Fitting a minibinder to a PepSY domain-containing protein

This site on a PepSY domain-containing protein from Alicyclobacillus poses a mixed chemical problem. Nonpolar side chains on a helix and a neighbouring loop lie close to several arginines, so a binder must cover a greasy surface while accommodating positive charge.

Target sequence: MNSSVQVSREALRAAFLASREAYTKKLQKYAKCSPSEAKKVIESAHPNMKIDNLELRNIRTNLVYMATAENDDNRFLVVIDAGNAKVLLDRPLPTHHERVFAGG

Starting binder, 84 residues: SPLLSSRERMERYMRRFYRLIKLLNMPKALERAVRRILREFQDQQMAPFLIFAFKIVLKQYPKLYARAVKRVIRILKDYLAAND

Predicted structure:
Amino acid sequence: MNSSVQVSREALRAAFLASREAYTKKLQKYAKCSPSEAKKVIESAHPNMKIDNLELRNIRTNLVYMATAENDDNRFLVVIDAGNAKVLLDRPLPTHHERVFAGG
Amino acid sequence: SPLLSSRERMERYMRRFYRLIKLLNMPKALERAVRRILREFQDQQMAPFLIFAFKIVLKQYPKLYARAVKRVIRILKDYLAAND
Repeated sequence: MNSSVQVSREALRAAFLASREAYTKKLQKYAKCSPSEAKKVIESAHPNMKIDNLELRNIRTNLVYMATAENDDNRFLVVIDAGNAKVLLDRPLPTHHERVFAGG
Repeated sequence: SPLLSSRERMERYMRRFYRLIKLLNMPKALERAVRRILREFQDQQMAPFLIFAFKIVLKQYPKLYARAVKRVIRILKDYLAAND
């Protein structure tokens, strides 16, 4: 039996973003590279692409920046070492068009 | 892939939360499910997410299940204090 409580996905997106801010605030002091340095590395690897969802994360023992770089034709998941600014992963992602057809 | 995009992680978080609010009329089961989720997740964003999400429930439904929601928020805050 379902609860009568309903919470919109929009409200939960806001909760997710707020939690990301709270979580990453504690991590920022350990990053030798700034978010703007990470952004510059991504822009150098993917010129003329929009950088979305840049976030600092601790994955296992690695502190990293993660972001999506995209334009109309291409999307990439980019992971940058927060200690030395090197690209650890640069993986193509399905575009919005490809996700629709693959999901079908 | 062991690395999830921010959008994929958000979708996982939302699915966990929607499963939890189905348990609001079963407070002991709800509390057990919350503790299980906290043990399963490696990054520590889940607890703050659930606090923000359950505060939305308390704001929108200040009387319905309020006791159960407040207990869950307490559990989450205690978890964060223990792991800071």

Every structure and effect described here is computed, and none is measured. Each mutant is compared with the reference, the best design so far, which at first is the starting binder.

Q: Binder Ser1, at the tip of the chain, hydrogen-bonds to target Arg91. What does Ser1Lys do?

A: It is predicted to be harmless, and the reference stays. The lysine finds no lasting partner, which suggests that the serine's bond contributes little.

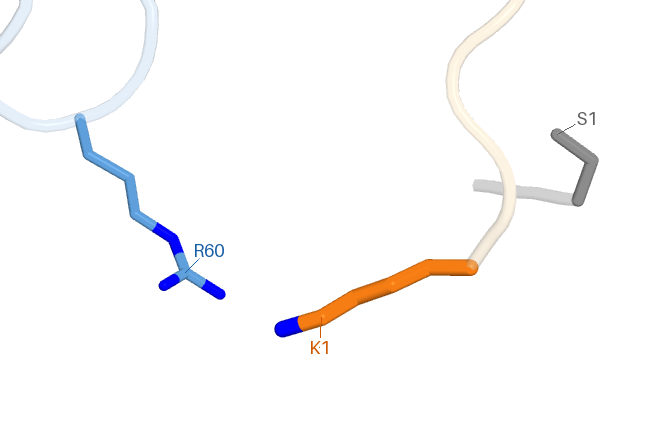
Ser1Lys near target Arg60, with the old binder laid onto the new pose (old side chain gray, new one orange, target residues blue). The close-ups each come from a single predicted structure, whose polar contacts are dashed; some don't hold up in repeat predictions, and the text doesn't count them.

Q: Tyr18, in the binder's first helix, touches target Arg9 and Leu12 and hydrogen-bonds to the target backbone at Val7 and Arg9. How does Tyr18Gln fare?

A: The prediction is neutral, so the edit is not kept. Glutamine only grazes target Leu12, but new backbone bonds from binder Ile21 and Lys22 to target Ser3 may compensate.

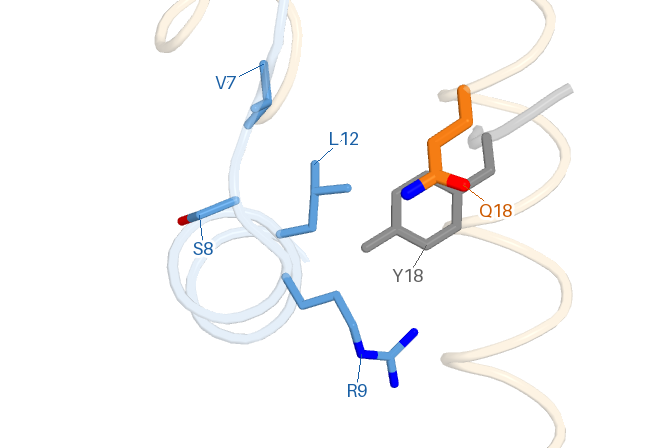
Tyr18Gln with target Val7, Ser8, Arg9 and Leu12.

Q: Binder loop residue Tyr61 rests on target Val5 and hydrogen-bonds to the backbone of target Gln6. What follows from Tyr61Val?

A: This edit is predicted to be very harmful and is dropped. No reliable pose emerges, so the new contacts are unknown. Valine may be too short to reach the target's loop.

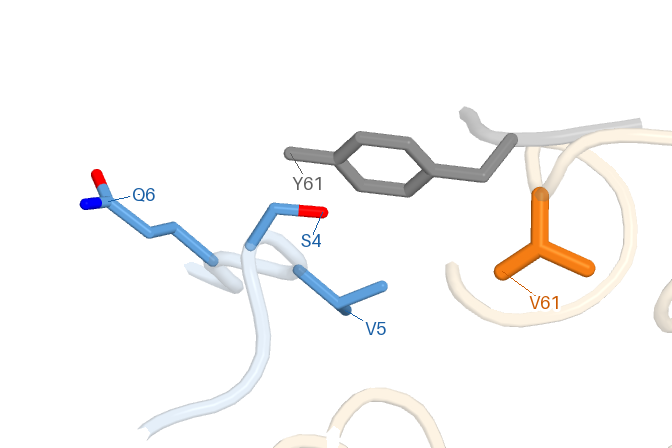
Tyr61Val laid onto the earlier pose, with target Ser4, Val5 and Gln6.

Q: Asp43, in a binder loop, forms a salt bridge with target Arg57. What about Asp43Glu?

A: Severe harm is predicted, and aspartate stays. The mutant cannot be placed on the target with confidence. Since the charge is unchanged, the extra methylene probably upsets the local geometry.

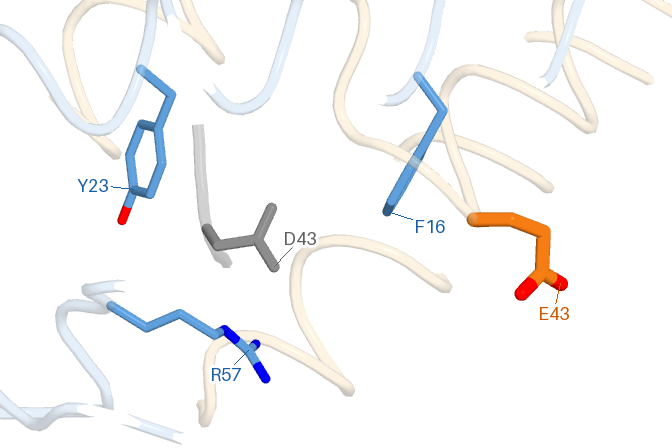
Asp43Glu laid onto the earlier pose, with target Phe16, Tyr23 and Arg57.

Q: Phe49, in the binder's third helix, lies against target Ala15 and Phe16. What does Phe49Trp do?

A: It is predicted to be harmful and is set aside. Tryptophan keeps both contacts, touches target Leu12 and bonds to its backbone, while binder Tyr18 loses target Arg9 and binder Ser6 loses target Asn53. The larger ring may disturb a close fit.

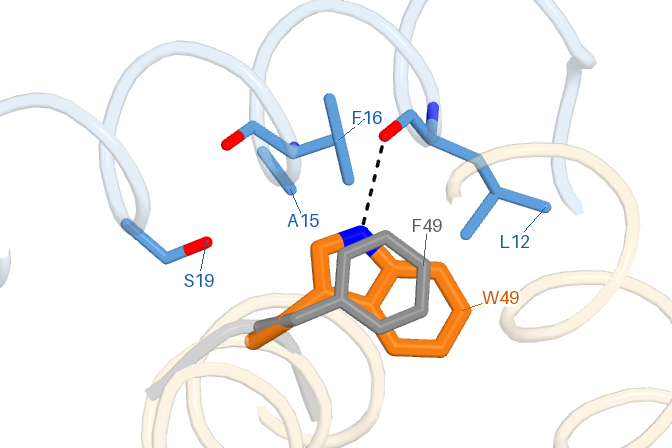
Phe49Trp with target Leu12, Ala15, Phe16 and Ser19.

Q: Arg7, in the binder's first helix, sits near target Arg99. How does Arg7Glu compare?

A: The edit is predicted to be helpful, and this mutant becomes the reference. Glu7 forms a salt bridge with target Arg75, and binder Leu3 gains contact with target Leu89. The likely reason is that attraction replaces repulsion in a positive patch.

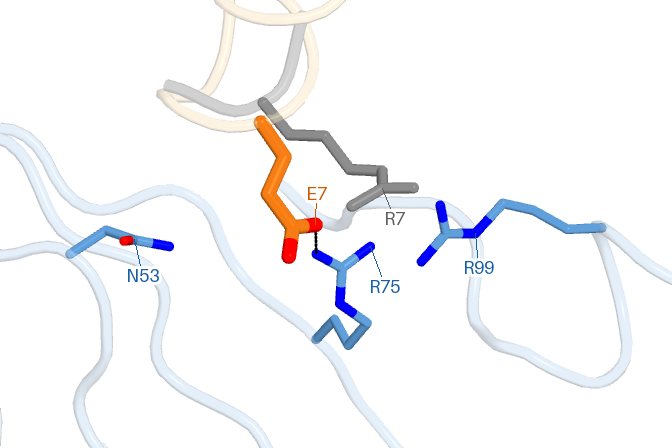
Arg7Glu with target Asn53, Arg75 and Arg99.

Q: Met14, in the same binder helix, touches target Arg9, Leu12 and Arg13. What happens with Met14Ile?

A: Predicted to be harmless, it leaves the reference in place. Isoleucine retains only target Leu12, so that nonpolar contact may be enough here.

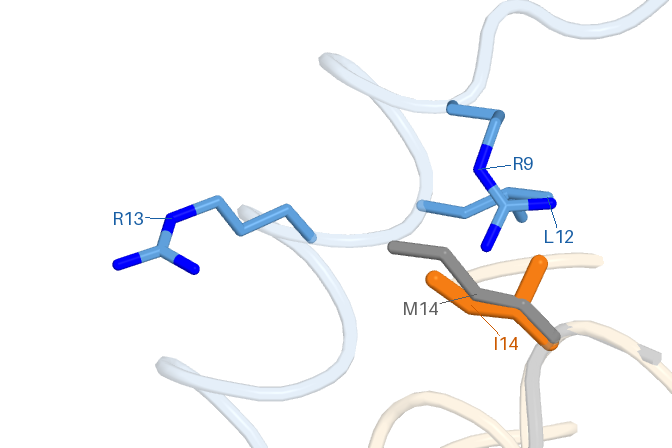
Met14Ile with target Arg9, Leu12 and Arg13.

Q: One turn away, binder Met10 lies across target Arg13 and Phe16. What happens with Met10Ile?

A: It is predicted to be very harmful, so methionine stays. Isoleucine touches target Phe16 but not Arg13. Binder Gln45 also loses a hydrogen bond to target Arg57, although binder Ser6 gains one to target Glu55. A long, flexible side chain probably spans this spot better than a short, branched one.

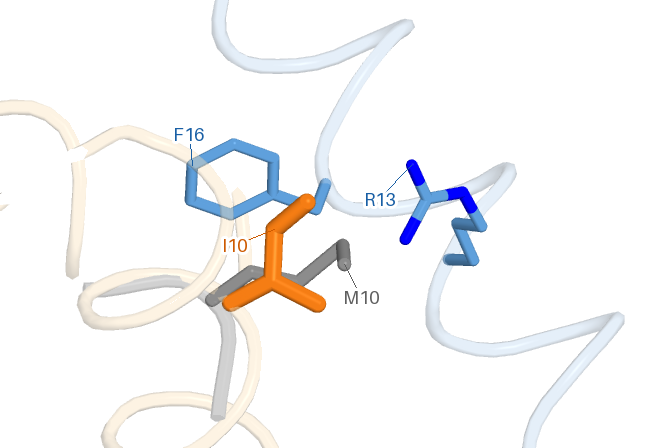
Met10Ile with target Arg13 and Phe16.

Q: Pro48, in the binder's third helix, contacts target Ser19. What is the effect of Pro48Tyr?

A: The predicted effect is helpful, and the edit joins Arg7Glu in a new reference. Tyrosine covers target Ser19, Ala22 and Tyr23. Nearby, binder Gln44 bonds to target Lys26, and binder Phe49 and Phe52 reach target Leu12 and Ala22, respectively. Broader packing probably explains the gain, though removing a proline may also steady the helix.

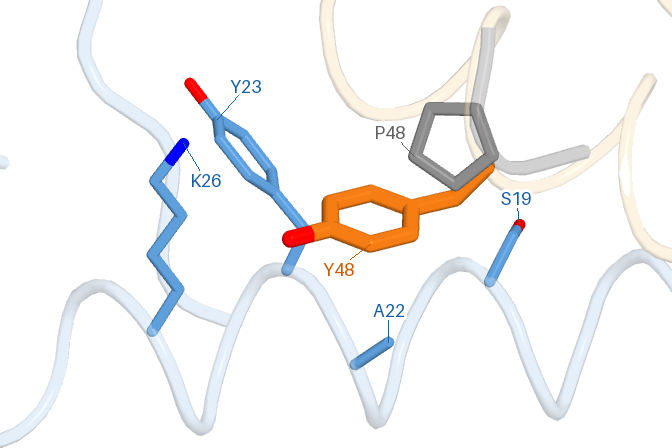
Pro48Tyr with target Ser19, Ala22, Tyr23 and Lys26.

Q: In this reference, binder Met14 still touches target Arg9, Leu12 and Arg13. What does Met14Ile do now?

A: Again it is predicted to be harmless and is not adopted. Isoleucine holds only target Leu12, while binder Tyr18 picks up contact with target Arg9, perhaps offsetting the loss.

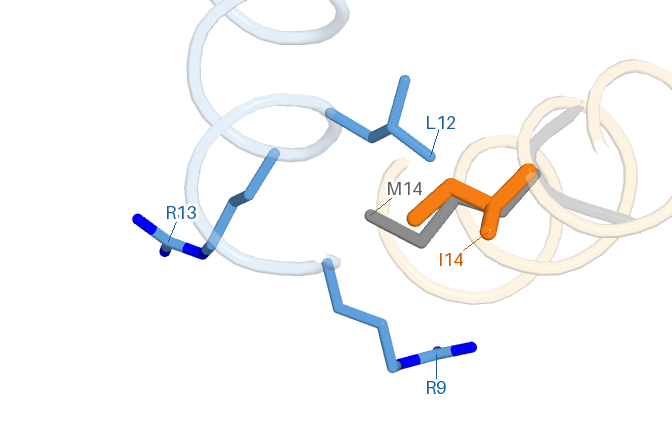
Met14Ile with target Arg9, Leu12 and Arg13.

Q: Binder Phe49 now meets target Leu12, Ala15 and Phe16. How does Phe49Leu fare?

A: This edit is predicted to be harmful, and the reference stands. Leucine keeps target Ala15 and Phe16 but misses Leu12, and presumably fills the space less well than a flat phenyl ring.

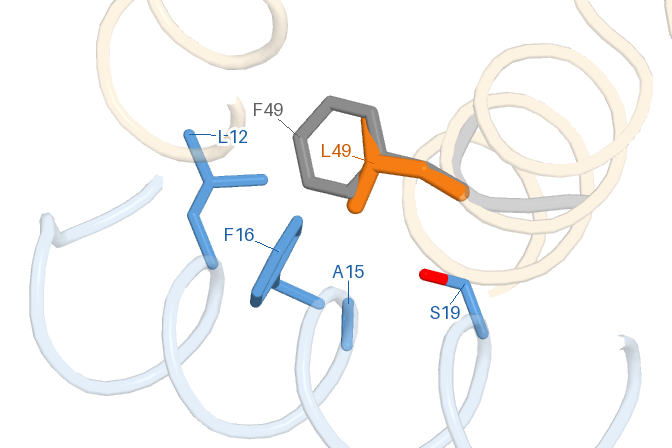
Phe49Leu with target Leu12, Ala15, Phe16 and Ser19.

Q: Glu8, in the binder's first helix, makes a salt bridge with target Arg91. What comes of Glu8Val?

A: Little change is predicted, so glutamate remains. Valine has no persistent target contact, which suggests that this bridge is dispensable. Salt bridges often bring little net gain because water competes for both charges.

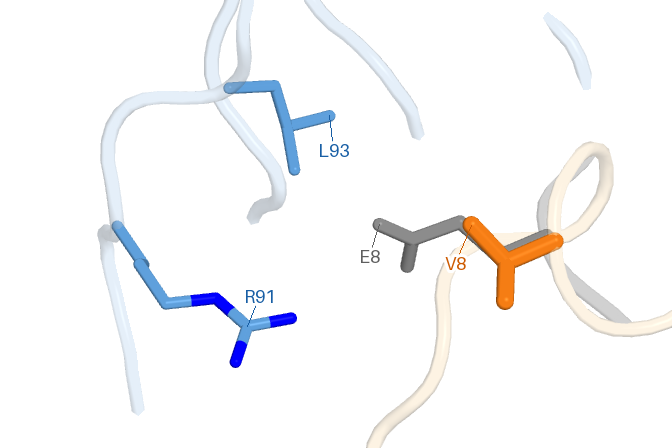
Glu8Val with target Arg91 and Leu93.

Q: Phe49Tyr adds a hydroxyl to the binder ring that meets target Leu12, Ala15 and Phe16. With what result?

A: The edit is predicted to be harmful and is discarded. All three contacts persist, so they do not explain the result, though binder Ser5 loses target Leu93 and binder Asp84 loses its salt bridge with target Lys26. A hydroxyl may be costly in these nonpolar surroundings.

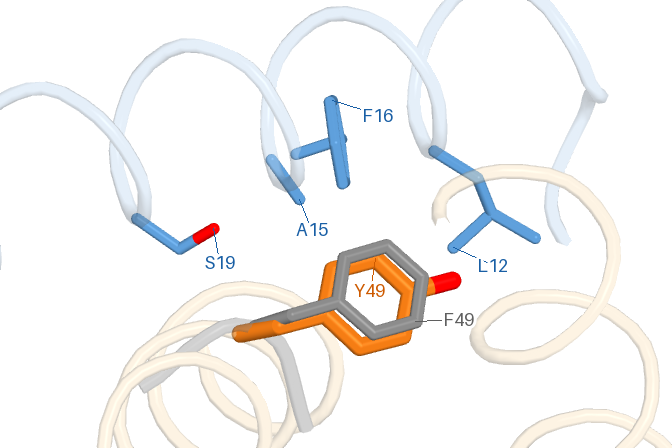
Phe49Tyr with target Leu12, Ala15, Phe16 and Ser19.

Q: Ile21, in the binder's first helix, presses against target Val5. What does Ile21Met do?

A: It is predicted to be strongly harmful, and isoleucine stays. Methionine still touches target Val5, but binder Val57 no longer does, and binder Ser5 and Glu8 lose their contacts with target Leu93 and Arg91. These shifts do not clearly explain so large an effect, but the stiffer, branched isoleucine may seat the target's loop better.

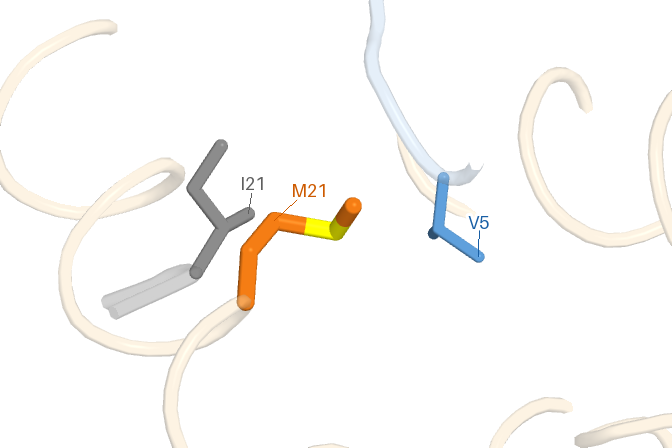
Ile21Met with target Val5.

Q: Asn83, in the binder's fourth helix, brushes target Lys26. How does Asn83Glu compare?

A: It is harmless in the prediction and is not carried forward. Glutamate also just skims the lysine, probably too loosely for its charge to matter.

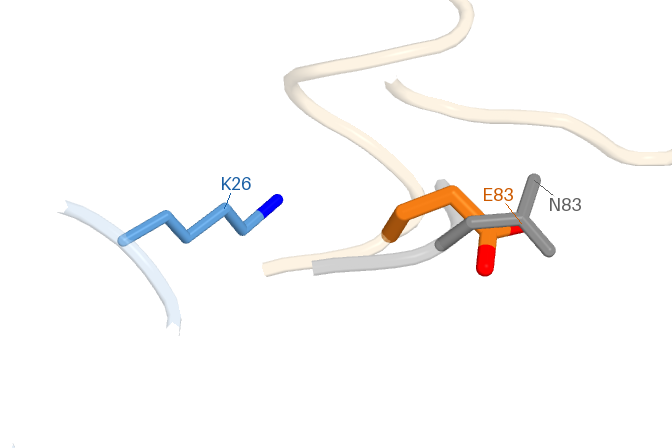
Asn83Glu with target Lys26.

Q: Phe17, in the binder's first helix, contacts target Val7 and Leu12. What follows from Phe17Ile?

A: The predicted effect is neutral, leaving the reference unchanged. Isoleucine keeps only target Leu12. Binder Tyr18 and Tyr61 lose their bonds to the target backbone, and binder Val57 leaves target Val5. New contacts from binder Lys22 to target Asn2 and Ser3 may make up the difference.

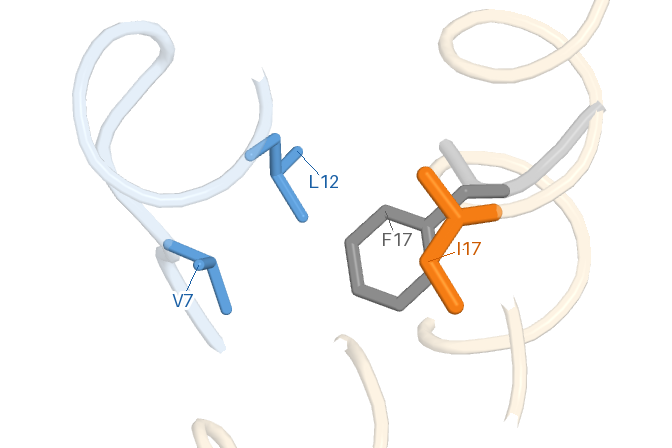
Phe17Ile with target Val7 and Leu12.

The best design overall carries Arg7Glu and Pro48Tyr. It is predicted to be far better than the start, with a confidently modelled interface.

Final sequence: SPLLSSEERMERYMRRFYRLIKLLNMPKALERAVRRILREFQDQQMAYFLIFAFKIVLKQYPKLYARAVKRVIRILKDYLAAND

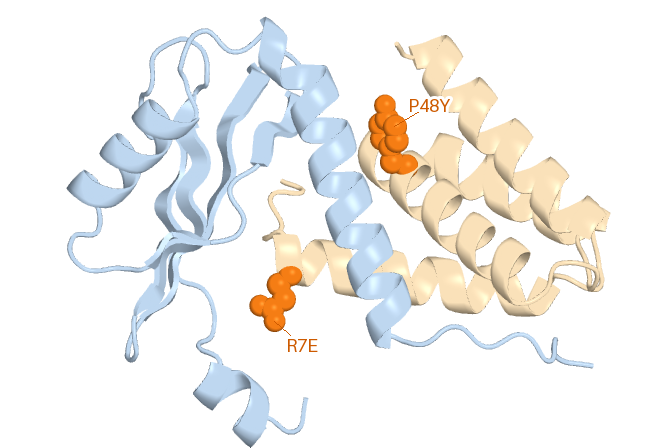
The whole final complex, with the target pale blue, the binder pale orange and the side chains changed by Arg7Glu and Pro48Tyr as orange spheres.

The predictions favor a binder with glutamate at position 7, which in the final model pairs with target Arg75 and Arg99, and tyrosine at 48, spread over target Ser19, Ala22 and Tyr23. Around target Phe16, they favor the binder's long, flexible Met10 and the plain aromatic ring of Phe49. Target Val5 is best served by the binder's branched Ile21 and large Tyr61, and target Arg57 by the binder's short, acidic Asp43. Binder positions 1, 8, 14, 17, 18 and 83 tolerate the edits tried.

The predictions argue against a positive charge at binder position 7, a small side chain at 61, and seemingly conservative swaps at 10, 21, 43 and 49, where length and shape appear to matter as well as chemical class.